# Nanobody substitutions against an Antarcticibacterium ROK family protein

The target is a ROK family protein from Antarcticibacterium sp. 1MA-6-2, and the sequence used here may be just one domain of it. The binder is a nanobody (VHH) of 122 residues. All structures and outcomes below are computed, and none rests on a binding measurement.

Target sequence: MKINKTRPVTIGVDIGGSHVSCAALNHETYKPIPGSLFTGKVDSKASKDSILRQWSEVINKVLLKVENEEISGIGIAMPGPFNYDRGIALFKTNDKYETLYNVSIVQELPKFITLPQLPIRFLNDASSFGIGGGLQYNLGANTRIIALTLGTRFWSSFY

Starting nanobody: QVQLQESGGGLVQAGGSLRLSCAASGTILSLNFVGWYRQAPGKERELVAGITSYGVTVYADSVKGRFTISRDNAKNTVYLQMNSLKPEDTAVYYCAVNDPSARYYRRKSFYWGQGTQVTVSS

Here is the predicted structure of the unmutated complex.
């Protein structure tokens, strides 16, 4: 008899002003799946669809890398201003990503990715507030995404 | 309810071409992610090419530059043009579309066709 243990992965996305990074994380250990980290440049002044395509290109590379895994969802470290509960961008004129103003990222981004029904969660990357451990802990993967976001800056000094 | 019918497989010499078709009923392919997958004997099923509702395409590294996925929305059909075929492309090719009602997000929650055999001889 075989004990069937599902070990889902969570997709972590770090949205920066000029780059997007994405990796798959083991849900149990919160360690990156080897070879699943991808980074891409983003023109934050581009049109809505162009920005979403540029983000999704990186996300889809990760999804392809882990296509045989059970994927629990996508956690996105999104800069402000942003409505994290509703997934709505609030970037204003002359901000990076200004063409996303009032765009529901939770509704539009799935149209560009290879697993469009994945639940998507958004977190502020301002770790200085110590994002409530209960909420991040209940989402699990988002804690690792924030750590991956901070670790991308930190880890790039070691890799 | 959702039915996918693959066609266009067959036997072809190395270097040749085939065009696979996936016709659907019970779902609208242009509103969904549609993928072509393949399974060779003794191997796991793998994504070969996919197209999202907004026309973003993805390709496995092993087929980039040789295979092209496309869509005809009027016919509710997705195609896989396979050029410069190699013996290692020999597999059963499956069309799949996401199940919008699925709670758990993985390939087994997709709707799948029955598959079409592609055999590439040297």
């Amino acid at each position: 008899m075989k004990i069937n243990k599902t070990r889902p992965v969570t997709i972590g996305v770090d949205i920066g002003g000029s780059h997007v990074s994405c990796a798959a994380l083991n849900h149990e250990t919160y360690k990156p799946i080897p070879g699943s980290l991808f980074t891409g440049k983003v023109d934050s002044k581009a049109s809505k669809d162009s920005i979403l395509r540029q983000w999704s290109e990186v996300i889809n590379k990760v999804l392809l890398k882990v296509e045989n895994e059970e994927i629990s969802g996508i956690g996105i470290a999104m800069p402000g201003p942003f409505n994290y509960d509703r997934g709505i961008a609030l970037f204003k004129t002359n901000d990076k990503y200004e063409t996303l103003y009032n765009v529901s990222i939770v509704q539009e981004l799935p149209k560009f990715i290879t697993l469009p029904q994945l639940p998507i969660r958004f977190l502020n990357d301002a770790s200085s507030f110590g994002i409530g451990g209960g909420l991040q802990y209940n989402l699990g993967a988002n804690t690792r995404i924030i750590a991956l976001t901070l670790g991308t800056r930190f880890w790039s000094s070691f890799y | 309810q959702v039915q996918l019918q693959e066609s266009g497989g067959g036997l072809v010499q190395a270097g040749g071409s085939l065009r696979l078709s996936c016709a659907a009923s019970g779902t609208i392919l242009s509103l969904n992610f549609v993928g072509w997958y393949r399974q060779a004997p003794g191997k796991e099923r793998e994504l070969v090419a996919g197209i999202t509702s907004y026309g973003v395409t993805v390709y496995a590294d092993s087929v980039k530059g040789r295979f092209t996925i496309s869509r005809d929305n009027a016919k509710n059909t997705v195609y896989l043009q396979m050029n410069s075929l190699k013996p290692e492309d020999t597999a059963v090719y499956y069309c799949a579309v996401n199940d919008p009602s699925a709670r758990y997000y993985r390939r087994k929650s997709f709707y799948w066709g029955q598959g079409t055999q592609v055999t590439v001889s040297s």

Residues are numbered sequentially along each chain, without an antibody numbering scheme. The site on the target combines helical residues, including R53, N60, L64, K111 and F112, with two loop stretches, E67 to I71 and I113 to L118. In the starting model, the nanobody's CDR2 lies against target K111 and F112, CDR1 meets T114 and P116, and CDR3 reaches both loops. Framework residue L47 rests on target L64.

Every substitution is in the nanobody. Each mutant is made from and compared with the parent, meaning the best design at that point.

1. F33D/P100S is predicted to be very harmful. In the parent, F33 of CDR1 lies against target T114 and P116, while P100 of CDR3 only grazes target Q117. The mutant has no reliable pose, so its contacts cannot be read. Replacing a ring with a small charged group on a largely nonpolar patch is the likelier cause, although the two substitutions are not separated.

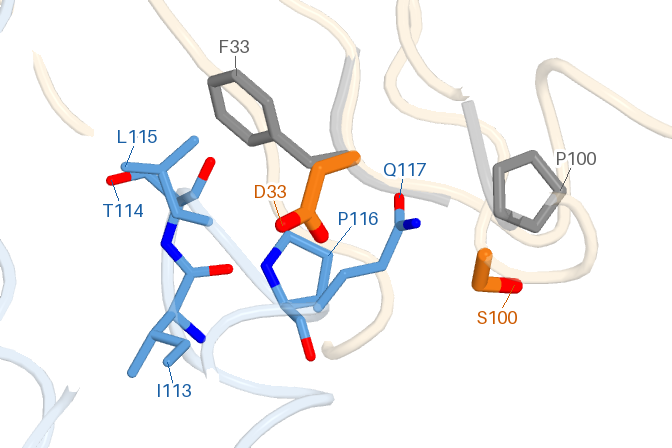
F33D/P100S laid onto the parent's pose near target T114, P116 and Q117, with old side chains in gray, new ones in orange and target residues in blue. In every panel, a dashed line is a polar contact in that particular model; only those that persist from model to model count as bonds in the text.

2. With F33Q/V58E/Y105D, predicted binding is greatly reduced. The parent uses F33 on target T114 and P116, V58 of CDR2 on target N60 and T114, and Y105 of CDR3 on target Q117, L118 and P119. All three become polar or charged, and the model no longer places the nanobody with confidence. Lost nonpolar packing is a plausible explanation, but no single position can be blamed.

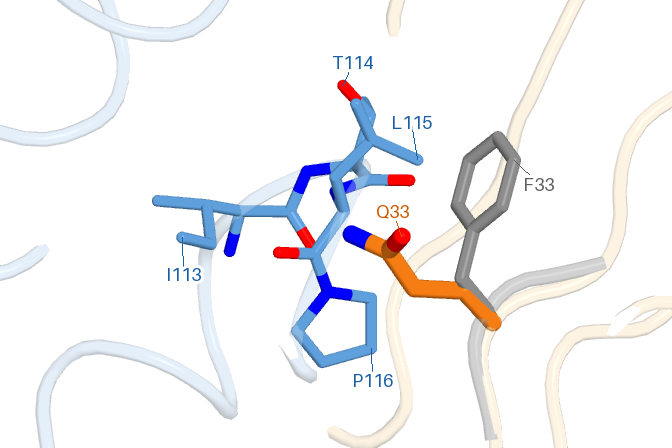
F33Q laid onto the parent's pose, with target I113, T114, L115 and P116.

3. Y54D/Y105E/R106N is far less likely to bind, by the model. The substitutions remove the Y54 ring from target K111 and F112, the Y105 ring from target Q117 to P119, and the salt bridge between R106 and target E70. No dependable complex results. Besides losing packing, CDR3 turns more negative near the target's acidic E69 and E70, which may add repulsion.

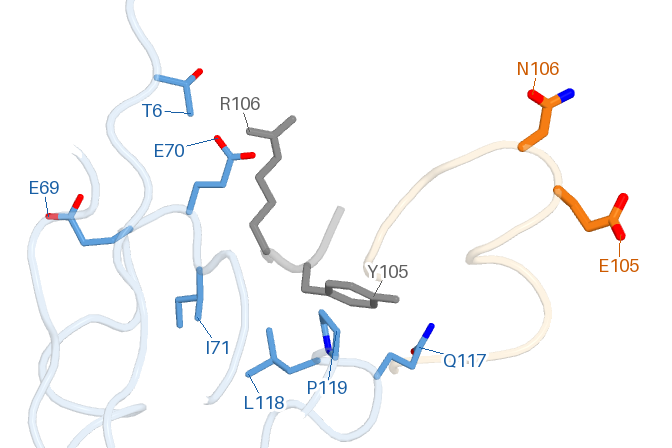
Y105E and R106N laid onto the parent's pose, with target E69, E70, I71 and Q117 to P119.

4. F33S is predicted to impair binding severely. This substitution stands alone, so the loss of a credible pose can be assigned to position 33. Phenylalanine offers a broad, flat face to the ring of target P116 and to neighboring T114, and serine is too small to cover either. The interface appears to depend heavily on this packing.

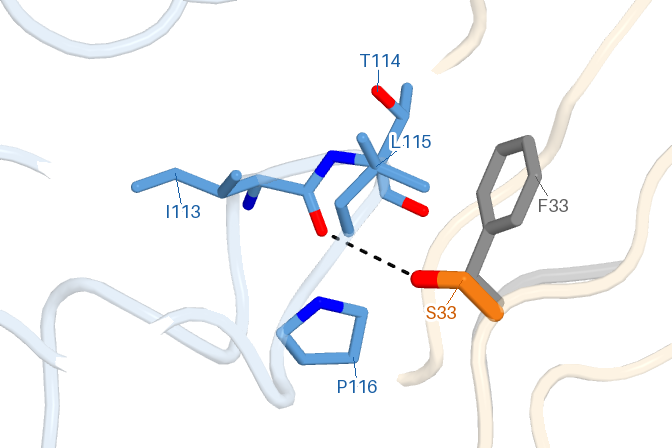
F33S beside target I113, T114, L115 and P116.

5. For F33I/R107Y, the predicted effect is strongly negative. Isoleucine keeps position 33 hydrophobic but puts a shorter, branched shape where the ring met target T114 and P116. In CDR3, tyrosine replaces an arginine that hydrogen bonds to target N68. The pose becomes uncertain, which suggests that hydrophobicity alone may not suffice at 33, though R107Y could also contribute.

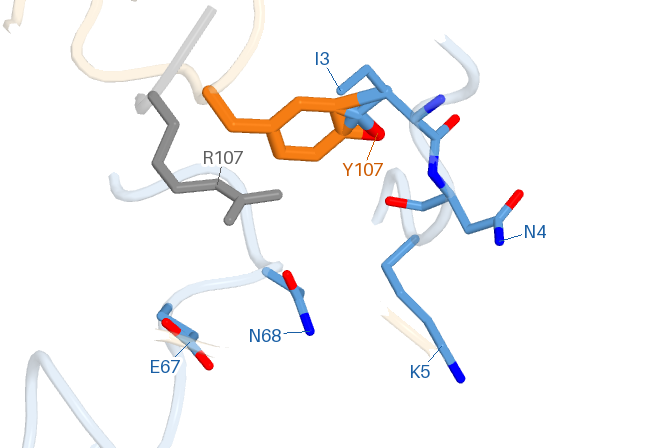
R107Y with target E67, N68 and the N-terminal residues I3 to K5.

6. F33L/V56Q/Y105M is predicted to be highly harmful. Leucine and methionine keep nonpolar character at 33 and 105 but give up the rings that lie on the target loop from T114 to P119. Glutamine replaces V56 of CDR2, a compact side chain that fits against target R53 and F112. The model finds no convincing arrangement, and the loss cannot be divided among the three.

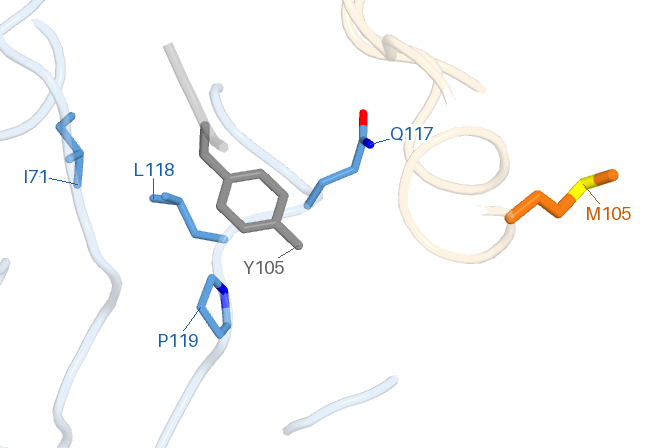
Y105M laid onto the parent's pose, with target I71, Q117, L118 and P119.

7. Y54W is predicted to impair binding. Tryptophan repeats what tyrosine does at this CDR2 position: its backbone hydrogen bonds to target R53 and to the backbone of target K111, and it packs against target K111 and F112. These unchanged contacts do not explain the decline. The larger ring gains no new partner, so extra bulk seems to offer nothing here.

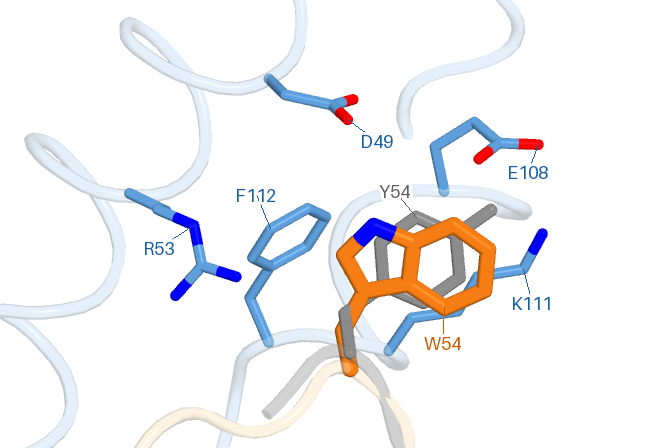
Y54W among target D49, R53, E108, K111 and F112.

8. With G55D, predicted binding is improved. Position 55 in CDR2 has only marginal contact with target R53, as glycine or as aspartate, and the neighboring V56 loses its packing on that arginine. Direct contacts therefore do not account for the gain. Aspartate might be attracted to the target's positive charge from a distance, or might steady the CDR2 turn. This mutant becomes the parent.

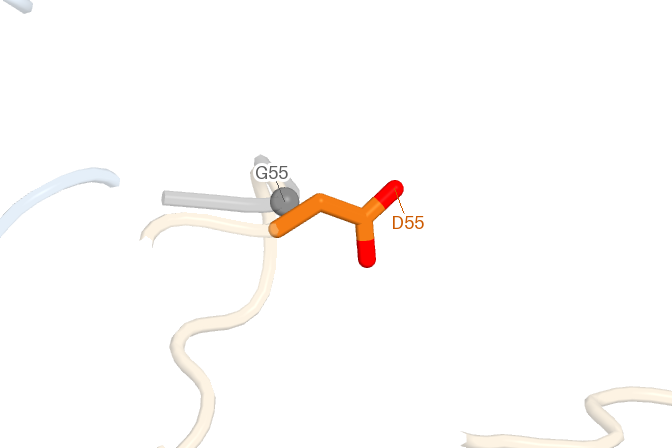
G55D, with no target residue close enough to be drawn.

9. F110Y is less likely to bind, by the model. The CDR3 ring still lies on target L115, and its new hydroxyl hydrogen bonds to the backbone of target T114. Elsewhere, the nanobody's Y104 picks up contact with target P119. The added contacts leave the result unexplained, though the hydroxyl may cost more to strip of water than its bond returns. The parent keeps F110.

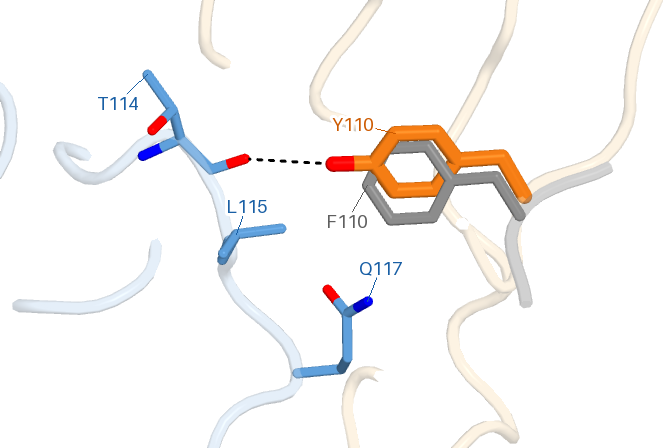
F110Y next to target T114, L115 and Q117.

10. The predicted effect of F33W/D99L/R106K is strongly negative. In this parent, F33 still covers target T114 and P116, D99 of CDR3 only brushes target Q117, and R106 rests against target E70. The mutant cannot be placed reliably, even though it keeps an aromatic ring at 33 and a positive charge at 106. Tryptophan may be too large for the patch, but either CDR3 substitution could share the blame.

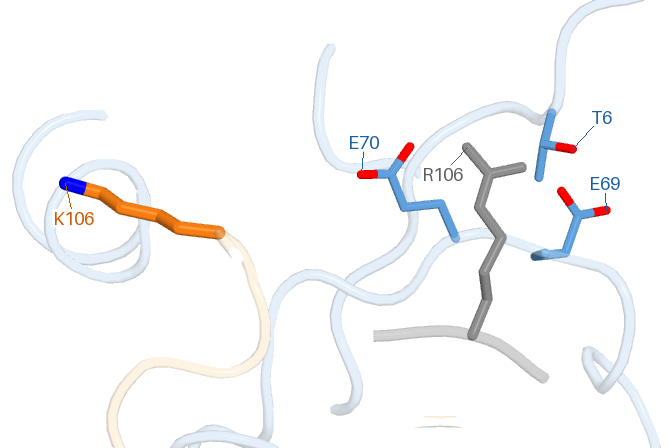
R106K laid onto the parent's pose, with target T6, E69 and E70.

11. F33Y/T52H/N98L is predicted to be very harmful. The parent's T52, in CDR2, hydrogen bonds to the backbone of target K111 and fits against target F112 and I113. F33 and the CDR3 residue N98 both touch target P116. No trustworthy pose remains after the substitutions. Histidine may be too bulky for the space that threonine fills, although the other two changes crowd the same target loop and cannot be excluded.

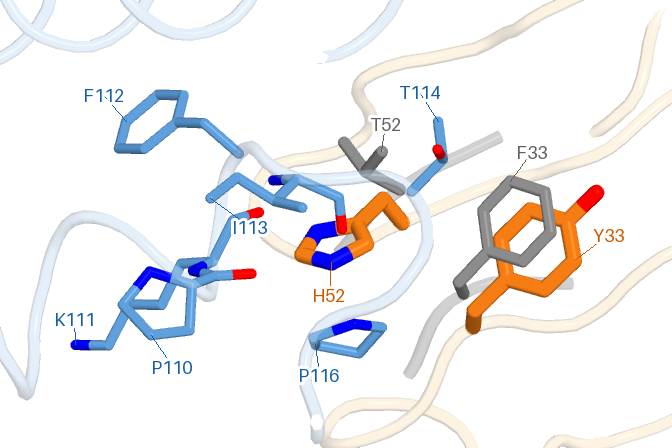
T52H and F33Y with target P110 to T114 and P116.

12. V34T/Y54R is predicted to be helpful. Position 34 in CDR1 makes no lasting target contact before or after. R54 keeps the backbone hydrogen bonds to target R53 and K111 and the packing on target K111 and F112, while the nanobody's F110 loses contact with target L115. Nothing in these contacts explains the gain, and neither substitution is tested alone. Arginine's long stem can plausibly replace the ring's packing while bringing a positive charge toward target D49. Both substitutions join G55D in the parent.

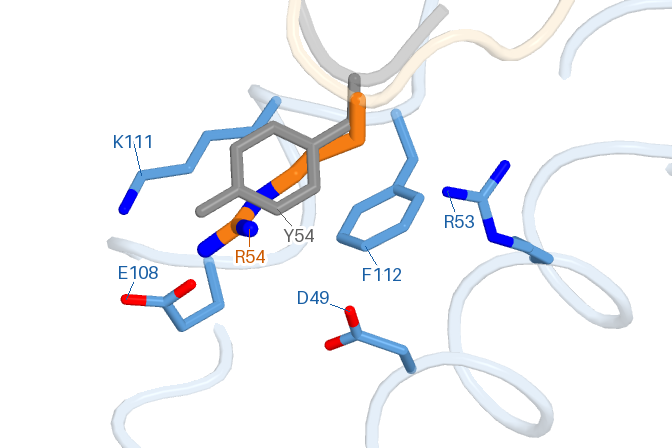
Y54R among target D49, R53, E108, K111 and F112.

13. With T52D alone, predicted binding is sharply reduced. Threonine both donates a hydrogen bond to the backbone of target K111 and packs against target F112 and I113. A charged aspartate cannot donate that bond and is poorly suited to nonpolar neighbors. That mismatch probably explains why the model loses a well-defined complex.

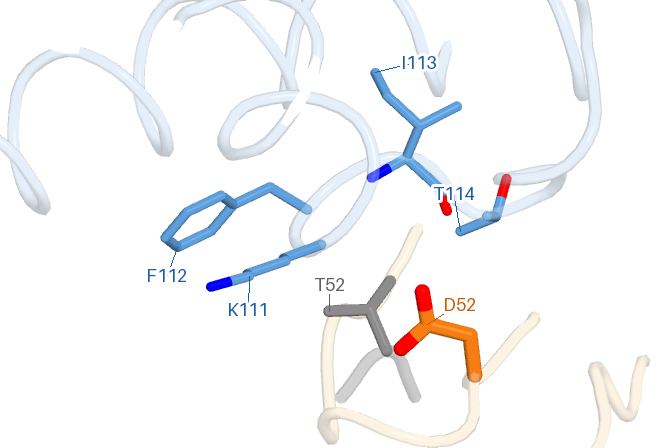
T52D beside target K111, F112, I113 and T114.

14. Y105N/R107Y/K108S is predicted to improve binding. In this parent, Y105 lies on target L115, R107 only skims target N68, and K108 has no steady partner. None of the three new CDR3 residues holds a lasting contact, but the neighboring Y104 now packs against target L115, Q117 and L118. The gain may thus come from a rearranged loop in which Y104 takes over from Y105, with no one substitution earning the credit. R107Y is evidently tolerated here, which points toward F33I as the problem in mutant 5. All three substitutions are carried forward.

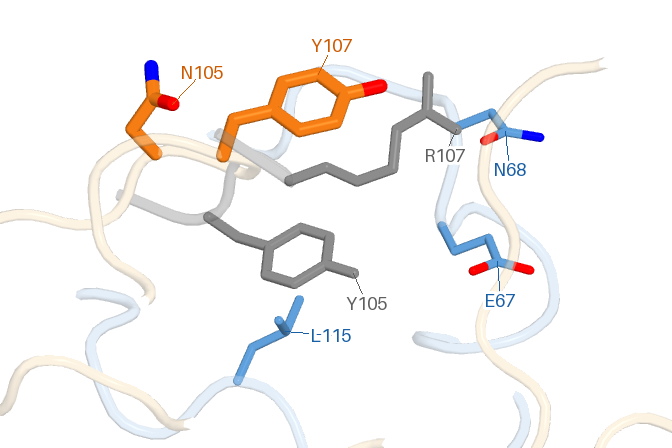
Y105N and R107Y with target E67, N68 and L115.

15. F33Y/D55G/V56T is predicted to be harmful. The pose survives, with Y33 covering target T114 and P116 as phenylalanine does. T56 exchanges valine's packing on target R53 and F112 for a hydrogen bond to R53, and G55 remains at the fringe of that arginine. A like-charge approach between the nanobody's E46 and target E67 disappears, yet this does not offset the decline. Undoing G55D and losing the valine packing are both plausible causes. Tyrosine at 33 can at least support the pose, so it is unlikely to explain mutant 11 by itself.

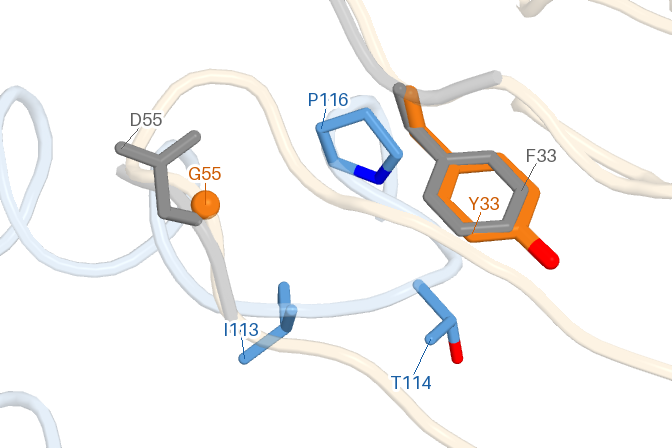
F33Y and D55G, with target I113, T114 and P116.

16. F33E/Y104F/F110K is much less likely to bind, by the model. Charged side chains replace F33 on target T114 and P116 and F110 on target L115. Y104, which lies across target L115, Q117 and L118, loses only its hydroxyl. The nanobody has no reliable placement, most plausibly because two charges now face a largely nonpolar loop. The result says little about Y104F itself.

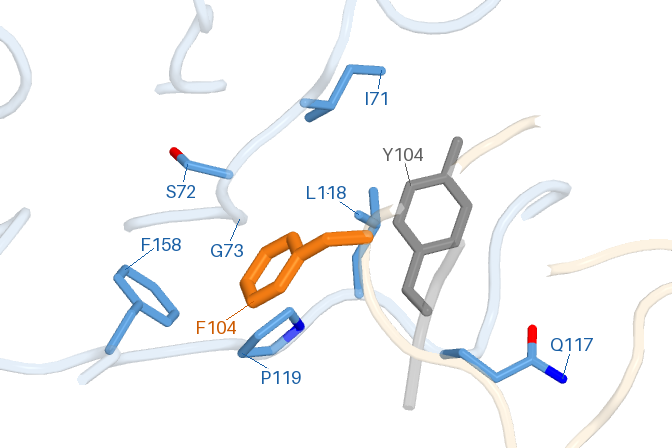
Y104F with target I71, Q117, L118, P119 and F158.

17. F33I/R106Q is predicted to impair binding greatly. In this parent, R106 lies against target N68 and hydrogen bonds to both its side chain and its backbone. The shorter, neutral glutamine may not reproduce those bonds, and isoleucine again removes the ring from target T114 and P116. The model yields no confident complex. Both mutants containing F33I lose the pose, which casts suspicion on it without clearing R106Q.

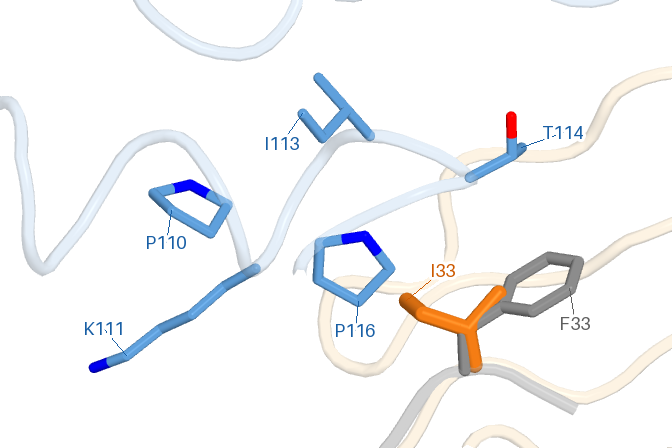
F33I with target P110, K111, I113, T114 and P116.

The best design overall is mutant 14, which differs from the start by V34T/Y54R/G55D/Y105N/R107Y/K108S. Its predicted binding is greatly improved over the starting nanobody, and its interface is modelled with confidence.

Final nanobody: QVQLQESGGGLVQAGGSLRLSCAASGTILSLNFTGWYRQAPGKERELVAGITSRDVTVYADSVKGRFTISRDNAKNTVYLQMNSLKPEDTAVYYCAVNDPSARYNRYSSFYWGQGTQVTVSS

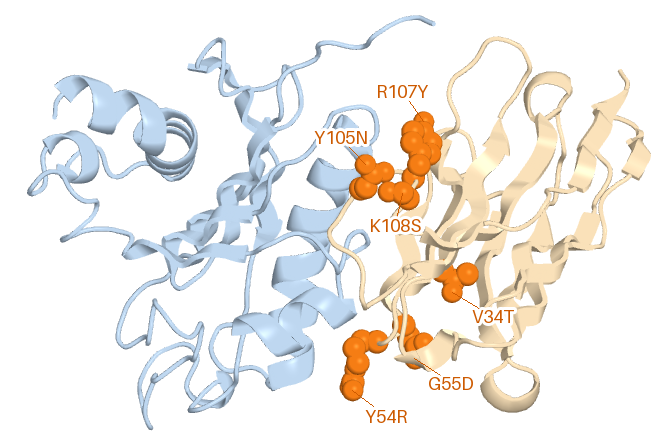
The whole final complex, with the target in pale blue, the nanobody in pale orange and the side chains that differ from the start as orange spheres.

The predictions favor a binder that covers the target stretch from K111 to L118 with well-fitted nonpolar groups and backbone hydrogen bonds. The clearest requirements are phenylalanine at nanobody position 33, over target T114 and P116, and threonine at 52, bonded to the backbone of target K111. Single substitutions, to serine and aspartate respectively, each abolish the confident pose. Of the other residues tried at 33, only tyrosine appears in a mutant that keeps it.

Elsewhere in CDR2, the predictions favor aspartate at 55 and, in combination with V34T, arginine at 54. In the final model, R54 forms a salt bridge with target D49, S53 hydrogen bonds to the backbone of target K111, V56 packs on target R53 and F112, and V58 packs on target N60 and T114. In CDR3, the favored arrangement puts the rings of Y104 and F110 on target L115, has D99 and S109 bond to target Q117, and sets R106 against target N68. Support for most of these CDR3 residues comes from modelled contacts or combined substitutions, so it is weaker. Positions 105, 107 and 108 need no direct contact in this arrangement.

The predictions argue against shrinking the ring at 33, placing charges on the target's nonpolar loop surface, using tryptophan at 54, and adding a hydroxyl at 110. An extra hydrogen bond is not in itself a reason to expect better binding at this site.